The target was a metalloregulator ArsR/SmtB family transcription factor from Actinomycetota.

Target sequence: MNDADAVFAALADGTRRELLRAIATSGPTTATQLASTRHITRQAVAKHLSVLSDAGLVSGHRDGREVRFHADTEPLAAAREWIDATGAAWDRRLGRLRDLLNGPE

Starting nanobody, numbered sequentially along its chain: QLQLVESGGGLVQPGGSLRLSCEASGFVSSINRMGWYRQAPGKQRELVAFIRRFGSTRYADSVKGRFTISRDNAKNTVYLQMNSLRPEDTAIYYCAAEQQINMIADDYWGKGTPVTVSS

Structure prediction before any mutation:
């Protein structure tokens, strides 16, 4: 397991991607509030938040008797770095193919 | 509770090297990232480098190629090898860790170790 793999695994689920986006755009919120506008239970939301939390993408802070979840996008950098490196390697491969097809004269 | 203790700071000439250490003690589980921030007089605290849970690293642009962060899991210790030091690296260096237990995140900070780079 590496840091990029943890992020990709957490975001493989469409509901988890939507939940992360909602928290990132709306600010701190609770599992109850997230469930109130969706067709899933609070218990299901809490399970998704636990998976996101294990990847570092969300974190909870106590506010009185409730826990409010914040998005932390720093871990996305590890996944972004993997994507960029993979694309660059692919671009270099295409460049070598173009050189081969055009030939040294 | 997680406790962080820095060591290795000091006075060094430009072009010199220092190695900072940060030992974590107490409940040293579930650390998402651990590393170093610094604060020069009159400036805001800024990231230097950290190591993530599974070993990938992040560096500030100003230190890339000169500083190397590493980790010894057996000693619960993170190191910052600082090479090619410049006067602008003068600051108090703080160890920091983010710990997350039952989805609750907390930040922990050491007391800081001063680094002075001067002729």
């Amino acid at each position: 397991m590496n840091d990029a793999d943890a992020v990709f695994a957490a975001l493989a689920d469409g509901t988890r991607r939507e939940l992360l986006r909602a928290i990132a755009t709306s600010g701190p919120t609770t599992a109850t509030q997230l469930a109130s506008t969706r067709h899933i239970t609070r218990q299901a939301v809490a399970k998704h938040l636990s998976v996101l939390s294990d990847a570092g993408l969300v974190s909870g802070h106590r506010d009185g008797r409730e826990v409010r979840f914040h998005a932390d996008t720093e871990p996305l950098a590890a996944a972004r770095e993997w994507i960029d490196a993979t694309g660059a390697a692919w671009d270099r491969r295409l460049g070598r193919l173009r050189d081969l097809l055009n030939g040294p004269e | 509770q997680l406790q962080l203790v820095e060591s290795g700071g000091g006075l060094v000439q430009p072009g010199g090297s220092l190695r900072l250490s940060c030992e974590a003690s107490g409940f040293v589980s579930s650390i998402n990232r651990m590393g170093w921030y610094r604060q020069a007089p009159g400036k805001q605290r800024e990231l230097v480098a950290f190591i993530r849970r599974f070993g990938s690293t992040r560096y500030a642009d100003s230190v890339k190629g000169r500083f190397t962060i590493s980790r010894d899991n057996a000693k619960n210790t993170v190191y910052l090898q600082m090479n090619s030091l410049r006067p602008e690296d003068t600051a108090i260096y703080y160890c920091a860790a983010e710990q997350q237990i039952n989805m609750i995140a907390d930040d922990y900070w050491g007391k800081g170790t001063p680094v002075t780079v001067s002729s």

All structures and outcomes here were computed, not measured.

The first design made G55Y in the binder's CDR2, where the backbone of Gly55 hydrogen-bonded to target Asp3. The mutation was predicted to hurt binding. Tyr55 found no lasting partner, and binder Arg33 and Phe50 lost their contacts with target Glu74. The loop may have needed glycine's small size or flexibility to fit around Asp3.

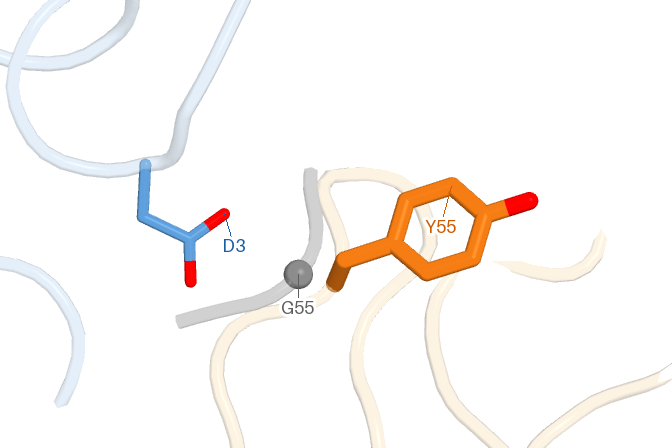
G55Y beside target Asp3, with the old side chain gray, the new one orange and target residues blue. The close-ups each come from a single predicted structure, whose polar contacts are dashed; some don't hold up in repeat predictions, and the text doesn't count them.

F54N+E98K changed two loops of the starting binder. In CDR2, Phe54 had rested against target Met1, Asn2, Asp3 and Ala6, while in CDR3, Glu98 had sat near the similarly negative target Asp72. Our calculations indicated that the pair disfavored complex formation. Lys98 formed a salt bridge with Asp72 and a hydrogen bond to target Ser59, but Asn54 offered only a hydrogen bond to Asp3. The lost aromatic packing probably outweighed the better charge match.

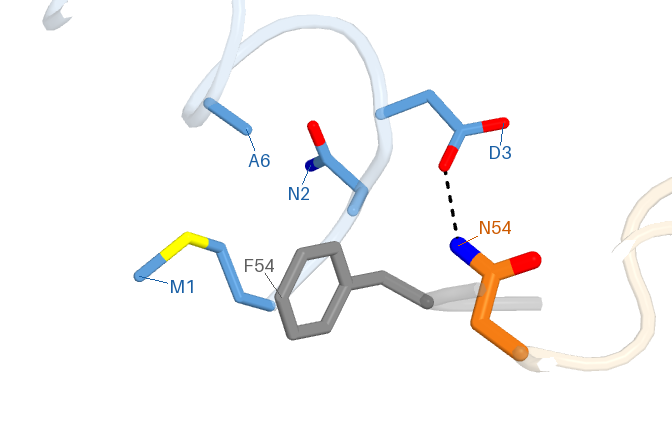
F54N with target Met1, Asn2, Asp3 and Ala6.

R53Y+F54Y replaced two CDR2 neighbors whose backbones both hydrogen-bonded to target Asp3. Think of it as a large downgrade to predicted binding relative to the start. The binder could no longer be placed reliably on the target, so there were no new contacts to interpret, and neither tyrosine could be blamed alone.

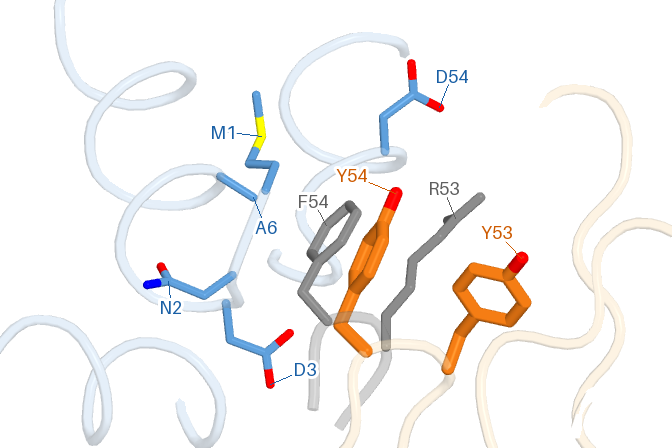
R53Y+F54Y with target Met1, Asn2, Asp3, Ala6 and Asp54.

Q100R altered CDR3, where Gln100 had hydrogen-bonded to target Ser53 and the backbone of target Val58. The variant was expected to bind more strongly than the start and became the best design so far. Arg100 bonded to the target backbone at Ser53, Gly56 and Val58 and formed a salt bridge with Asp72. Its length and positive charge likely let it reach that acid while still satisfying backbone carbonyls.

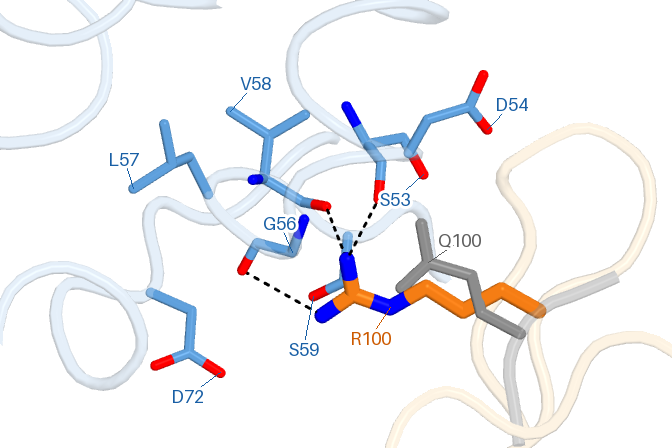
Q100R among target residues including Ser53, Gly56, Val58, Ser59 and Asp72.

With Arg100 carried forward, F54N alone removed the binder ring that lay across target Met1, Asn2, Asp3 and Ala6. Predicted affinity fell sharply against the best design so far. No dependable arrangement of the complex emerged, suggesting that a small polar side chain could not replace a broad hydrophobic face at the target's N-terminus.

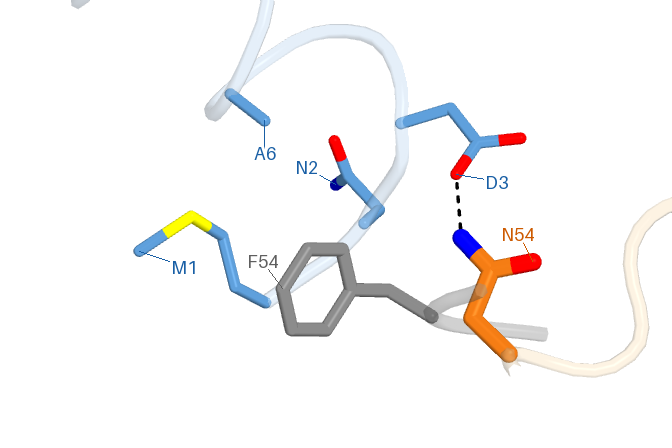
F54N near target Met1, Asn2, Asp3 and Ala6.

Next came N32L+F54N+M103G. Asn32 in CDR1 had only grazed target Gly56, and binder Phe54 had covered the target's N-terminus. Met103 in CDR3 had nestled against target Leu49, Ser50, Ser53 and Phe69, between a helix and strands. The combination badly hurt predicted binding. The binder's position became uncertain, plausibly because two packing side chains had gone, although F54N had been enough to do this alone.

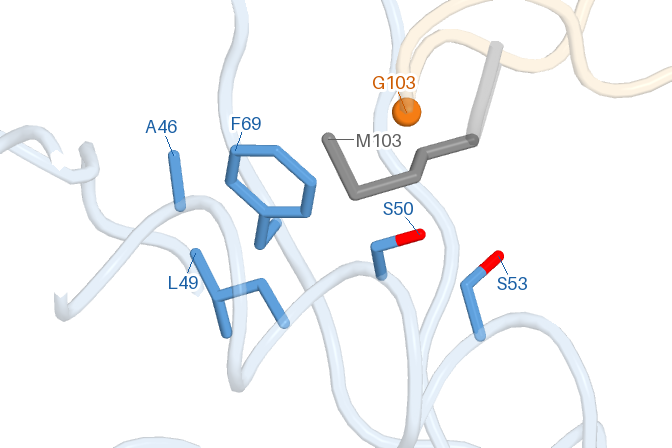
M103G with target Ala46, Leu49, Ser50, Ser53 and Phe69.

In S30R+E98R+I104T, binder Ser30 had lacked a stable partner, Glu98 had faced target Asp72, and Ile104 had leaned on target Gly60, Arg62 and Val67. The calculations indicated that the trio favored complex formation, and all three joined Arg100 in the best design so far. Arg98 formed a salt bridge with Asp72, Thr104 hydrogen-bonded to the Gly60 backbone, and Arg30 stayed free. Binder Arg33 and Arg52 also gained salt bridges to target Glu74 and Glu81, respectively. Turning repulsion into attraction at position 98 was a plausible contributor, but no design isolated it.

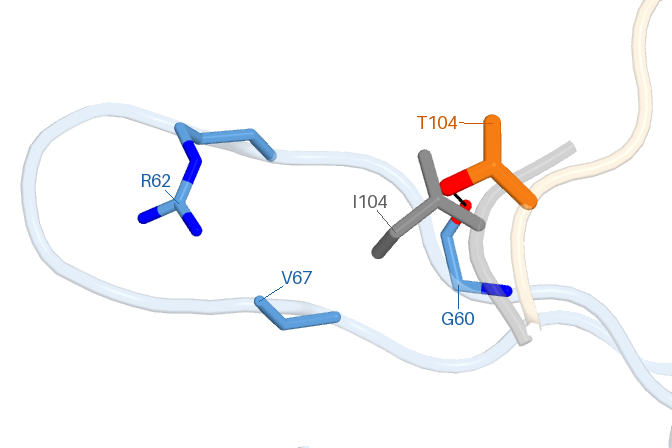
I104T with target Gly60, Arg62 and Val67.

F50Y added a hydroxyl to the CDR2 ring that pressed against target Glu74. This amounted to a large downgrade in modelled binding. Tyr50 kept the packing and even added a hydrogen bond to Glu74, so the contacts did not explain the result. An extra hydrogen bond is no guarantee of improvement, since polar groups must give up water to form one.

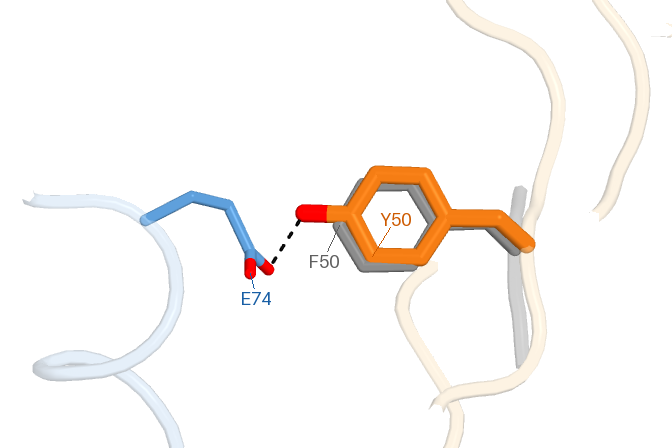
F50Y beside target Glu74.

R33K+R100Q exchanged two binder arginines. Arg33 in CDR1 had bridged target Asp72 and Glu74, while Arg100 by now touched target Ser53 and paired with target Asp54. The variant was expected to bind more weakly than the best design so far. Lys33 reached only Asp72, and Gln100 hydrogen-bonded to target Ser53 and Val58 without a salt bridge. Lysine's more compact charged tip may have served the two acids less well than arginine's broad one.

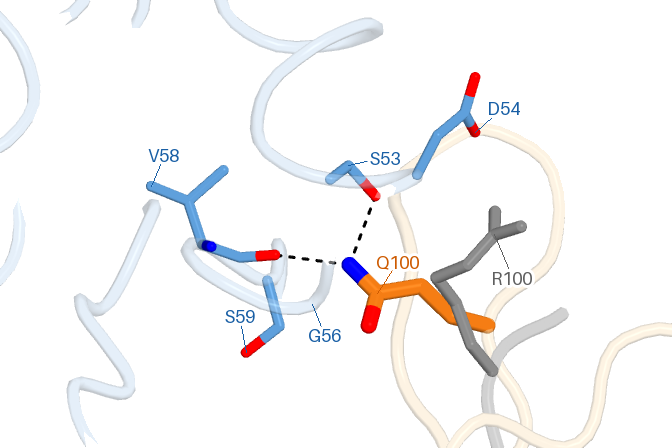
R100Q with target Ser53, Asp54, Gly56, Val58 and Ser59.

I101V shortened a CDR3 side chain that had no persistent contact with the target. Computed affinity was roughly maintained, and the mutation was not kept. Val101 likewise found no partner, which probably explained why losing a methyl group mattered so little.

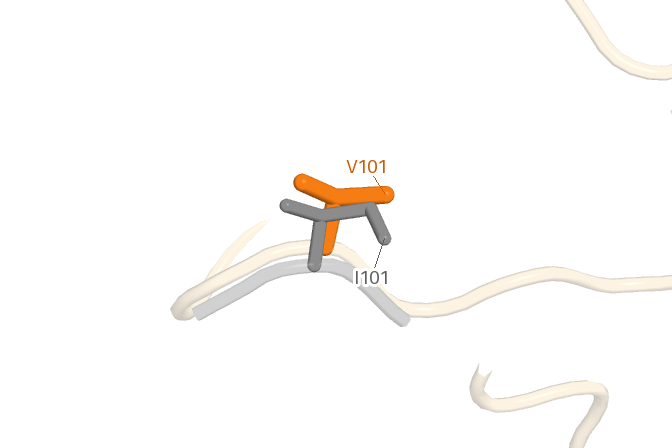
I101V, with no target residue near enough to draw.

R33K+R53Y+M103L touched all three binder loops. Arg33 had paired with target Asp72 and Glu74, Arg53 had hydrogen-bonded to target Asp3 and Asp54, and Met103 had sat against target Ser50, Ser53 and Phe69. Together the mutations were predicted to hurt binding severely. No reliable binding geometry remained. Branched leucine might have fitted less well than flexible methionine, but the other two mutations had also appeared in poorer designs.

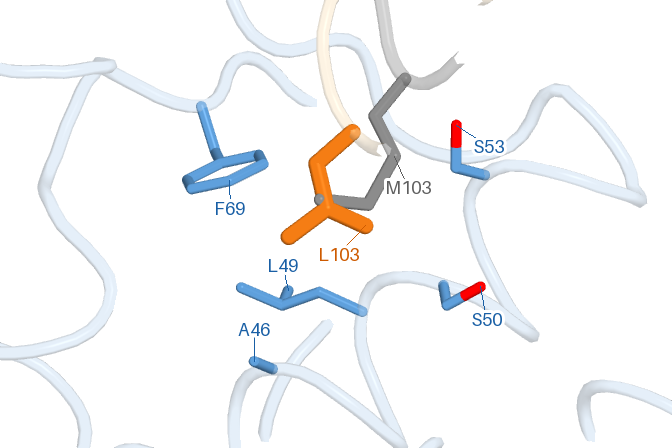
M103L with target Ala46, Leu49, Ser50, Ser53 and Phe69.

R33K+R58N+R100Q replaced three binder arginines that formed salt bridges to the target: Arg33 with Asp72 and Glu74, Arg58 with Glu74, and Arg100 with Asp54. By our calculations, the set disfavored complex formation. This time Lys33 reached both acids, so limited reach could not be a general explanation for lysine's showing. Asn58 only hydrogen-bonded to Glu74, Gln100 bonded to target Ser53 and Val58, and binder Arg52 lost target Glu81. Reduced charge pairing overall was a likely cause.

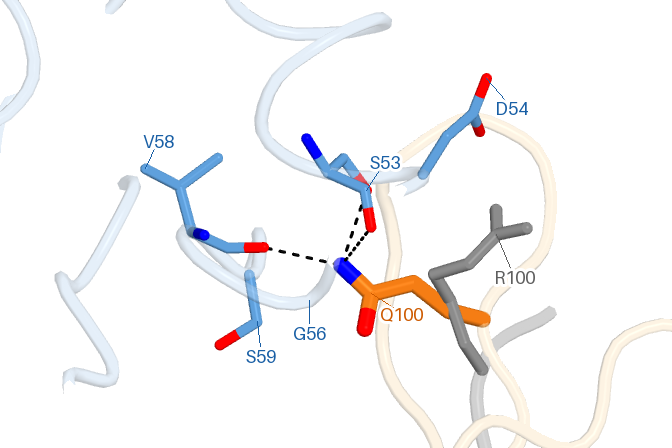
R100Q near target Ser53, Asp54, Gly56, Val58 and Ser59.

F50K+F54Y+M103L changed three hydrophobic binder residues: Phe50 against target Glu74, Phe54 against the target's N-terminus, and Met103 against target Ser50, Ser53 and Phe69. Think of this as a steep downgrade in predicted binding. Although lysine might in principle have paired with Glu74, no trustworthy placement of the binder was found. Disturbing three packing sites together may have been too much, and their effects could not be separated.

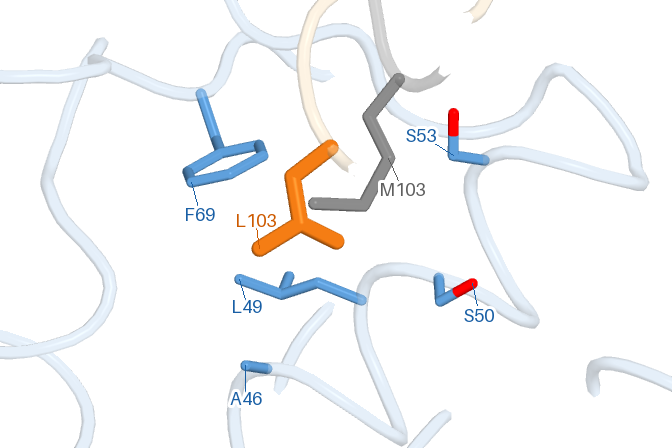
M103L among target Ala46, Leu49, Ser50, Ser53 and Phe69.

S29L+R100Q combined a change at Ser29 in CDR1, which had no regular target contact, with removal of the arginine that touched target Ser53 and Asp54. The variant was expected to bind more strongly and became the best design so far. Leu29 made no lasting contact, while Gln100 hydrogen-bonded to Ser53. Binder Arg30 now bonded to the Asp54 backbone, and binder Thr104 and Ala105 gained contacts with target His61 and Ser59, respectively. The benefit may have come indirectly from the loops settling differently, and neither mutation could claim it alone.

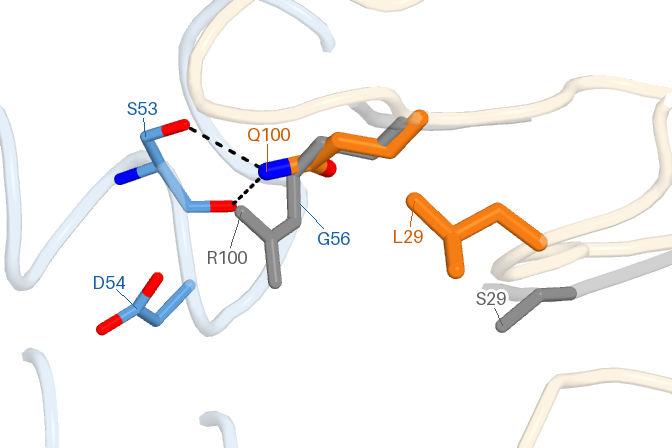
S29L+R100Q with target Ser53, Asp54 and Gly56.

On that background, F54L+Q100E replaced the ring lying on target Met1, Asn2 and Asp3 and the glutamine bonded to target Ser53. Modelled affinity dropped far below that of the best design so far. The complex had no well-defined structure. Leucine may have covered the N-terminus poorly, and glutamate would have brought negative charge near target Asp54 while being unable to donate a hydrogen bond.

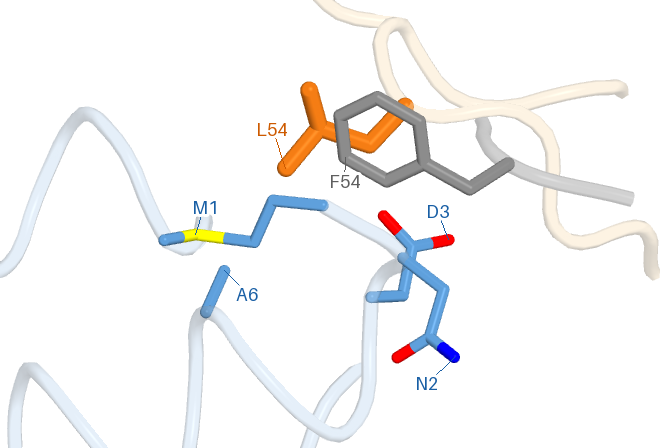
F54L with target Met1, Asn2, Asp3 and Ala6.

In F54N+M103G+T104I, binder Phe54 had covered the target's N-terminus, Met103 had filled the patch around target Leu49 and Phe69, and Thr104 had engaged target Gly60 and His61. The mutations were predicted to hurt binding greatly. The binder could not be positioned with confidence, as in the earlier design containing both F54N and M103G. Lost packing was the likely reason, with the contribution of T104I unresolved.

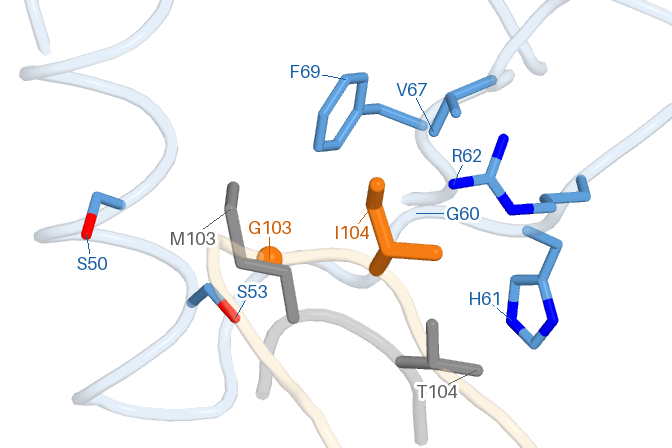
M103G+T104I with target residues including Ser50, Ser53, Gly60, His61 and Phe69.

The best design overall carried S29L+S30R+E98R+I104T, with position 100 back at its original glutamine. Its predicted binding was far better than that of the start, and its interface was modelled with confidence.

Final sequence: QLQLVESGGGLVQPGGSLRLSCEASGFVLRINRMGWYRQAPGKQRELVAFIRRFGSTRYADSVKGRFTISRDNAKNTVYLQMNSLRPEDTAIYYCAARQQINMTADDYWGKGTPVTVSS

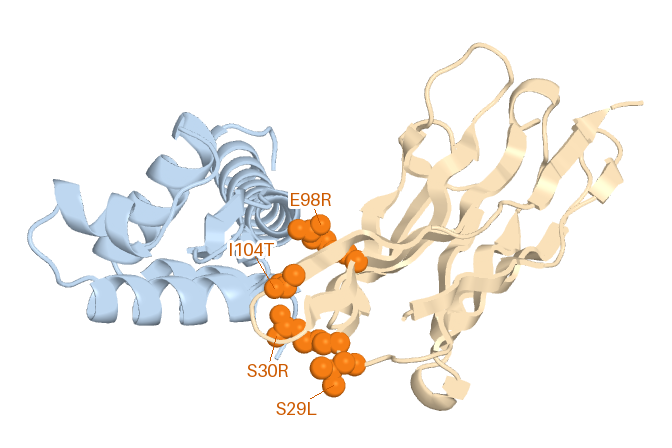
The whole final complex, with the target pale blue, the binder pale orange and the side chains that differ from the start as orange spheres.

The predictions favored a binder that met the target's acidic Asp72, Glu74 and Glu81 with arginines at positions 33, 52, 58 and 98, alongside Phe50 packed against Glu74. At the target's N-terminus, they favored binder Phe54 and a small Gly55, within a loop whose backbone from 53 to 56 hydrogen-bonded to target Asp3. In CDR3, the favored designs kept flexible, hydrophobic Met103, though it was never changed alone, and the best used Thr104 and Ala105 to bond along the target strand from Ser59 to His61. Binder position 100 suited a hydrogen-bond donor to target Ser53, either arginine or glutamine depending on the surrounding residues.

The predictions argued against tyrosine at binder position 50 or 55 and asparagine at 54. Less directly, through combined mutations, they also discouraged other replacements for Phe54, changes to Arg33, Arg53 or Met103, and acidic side chains at 98 or 100.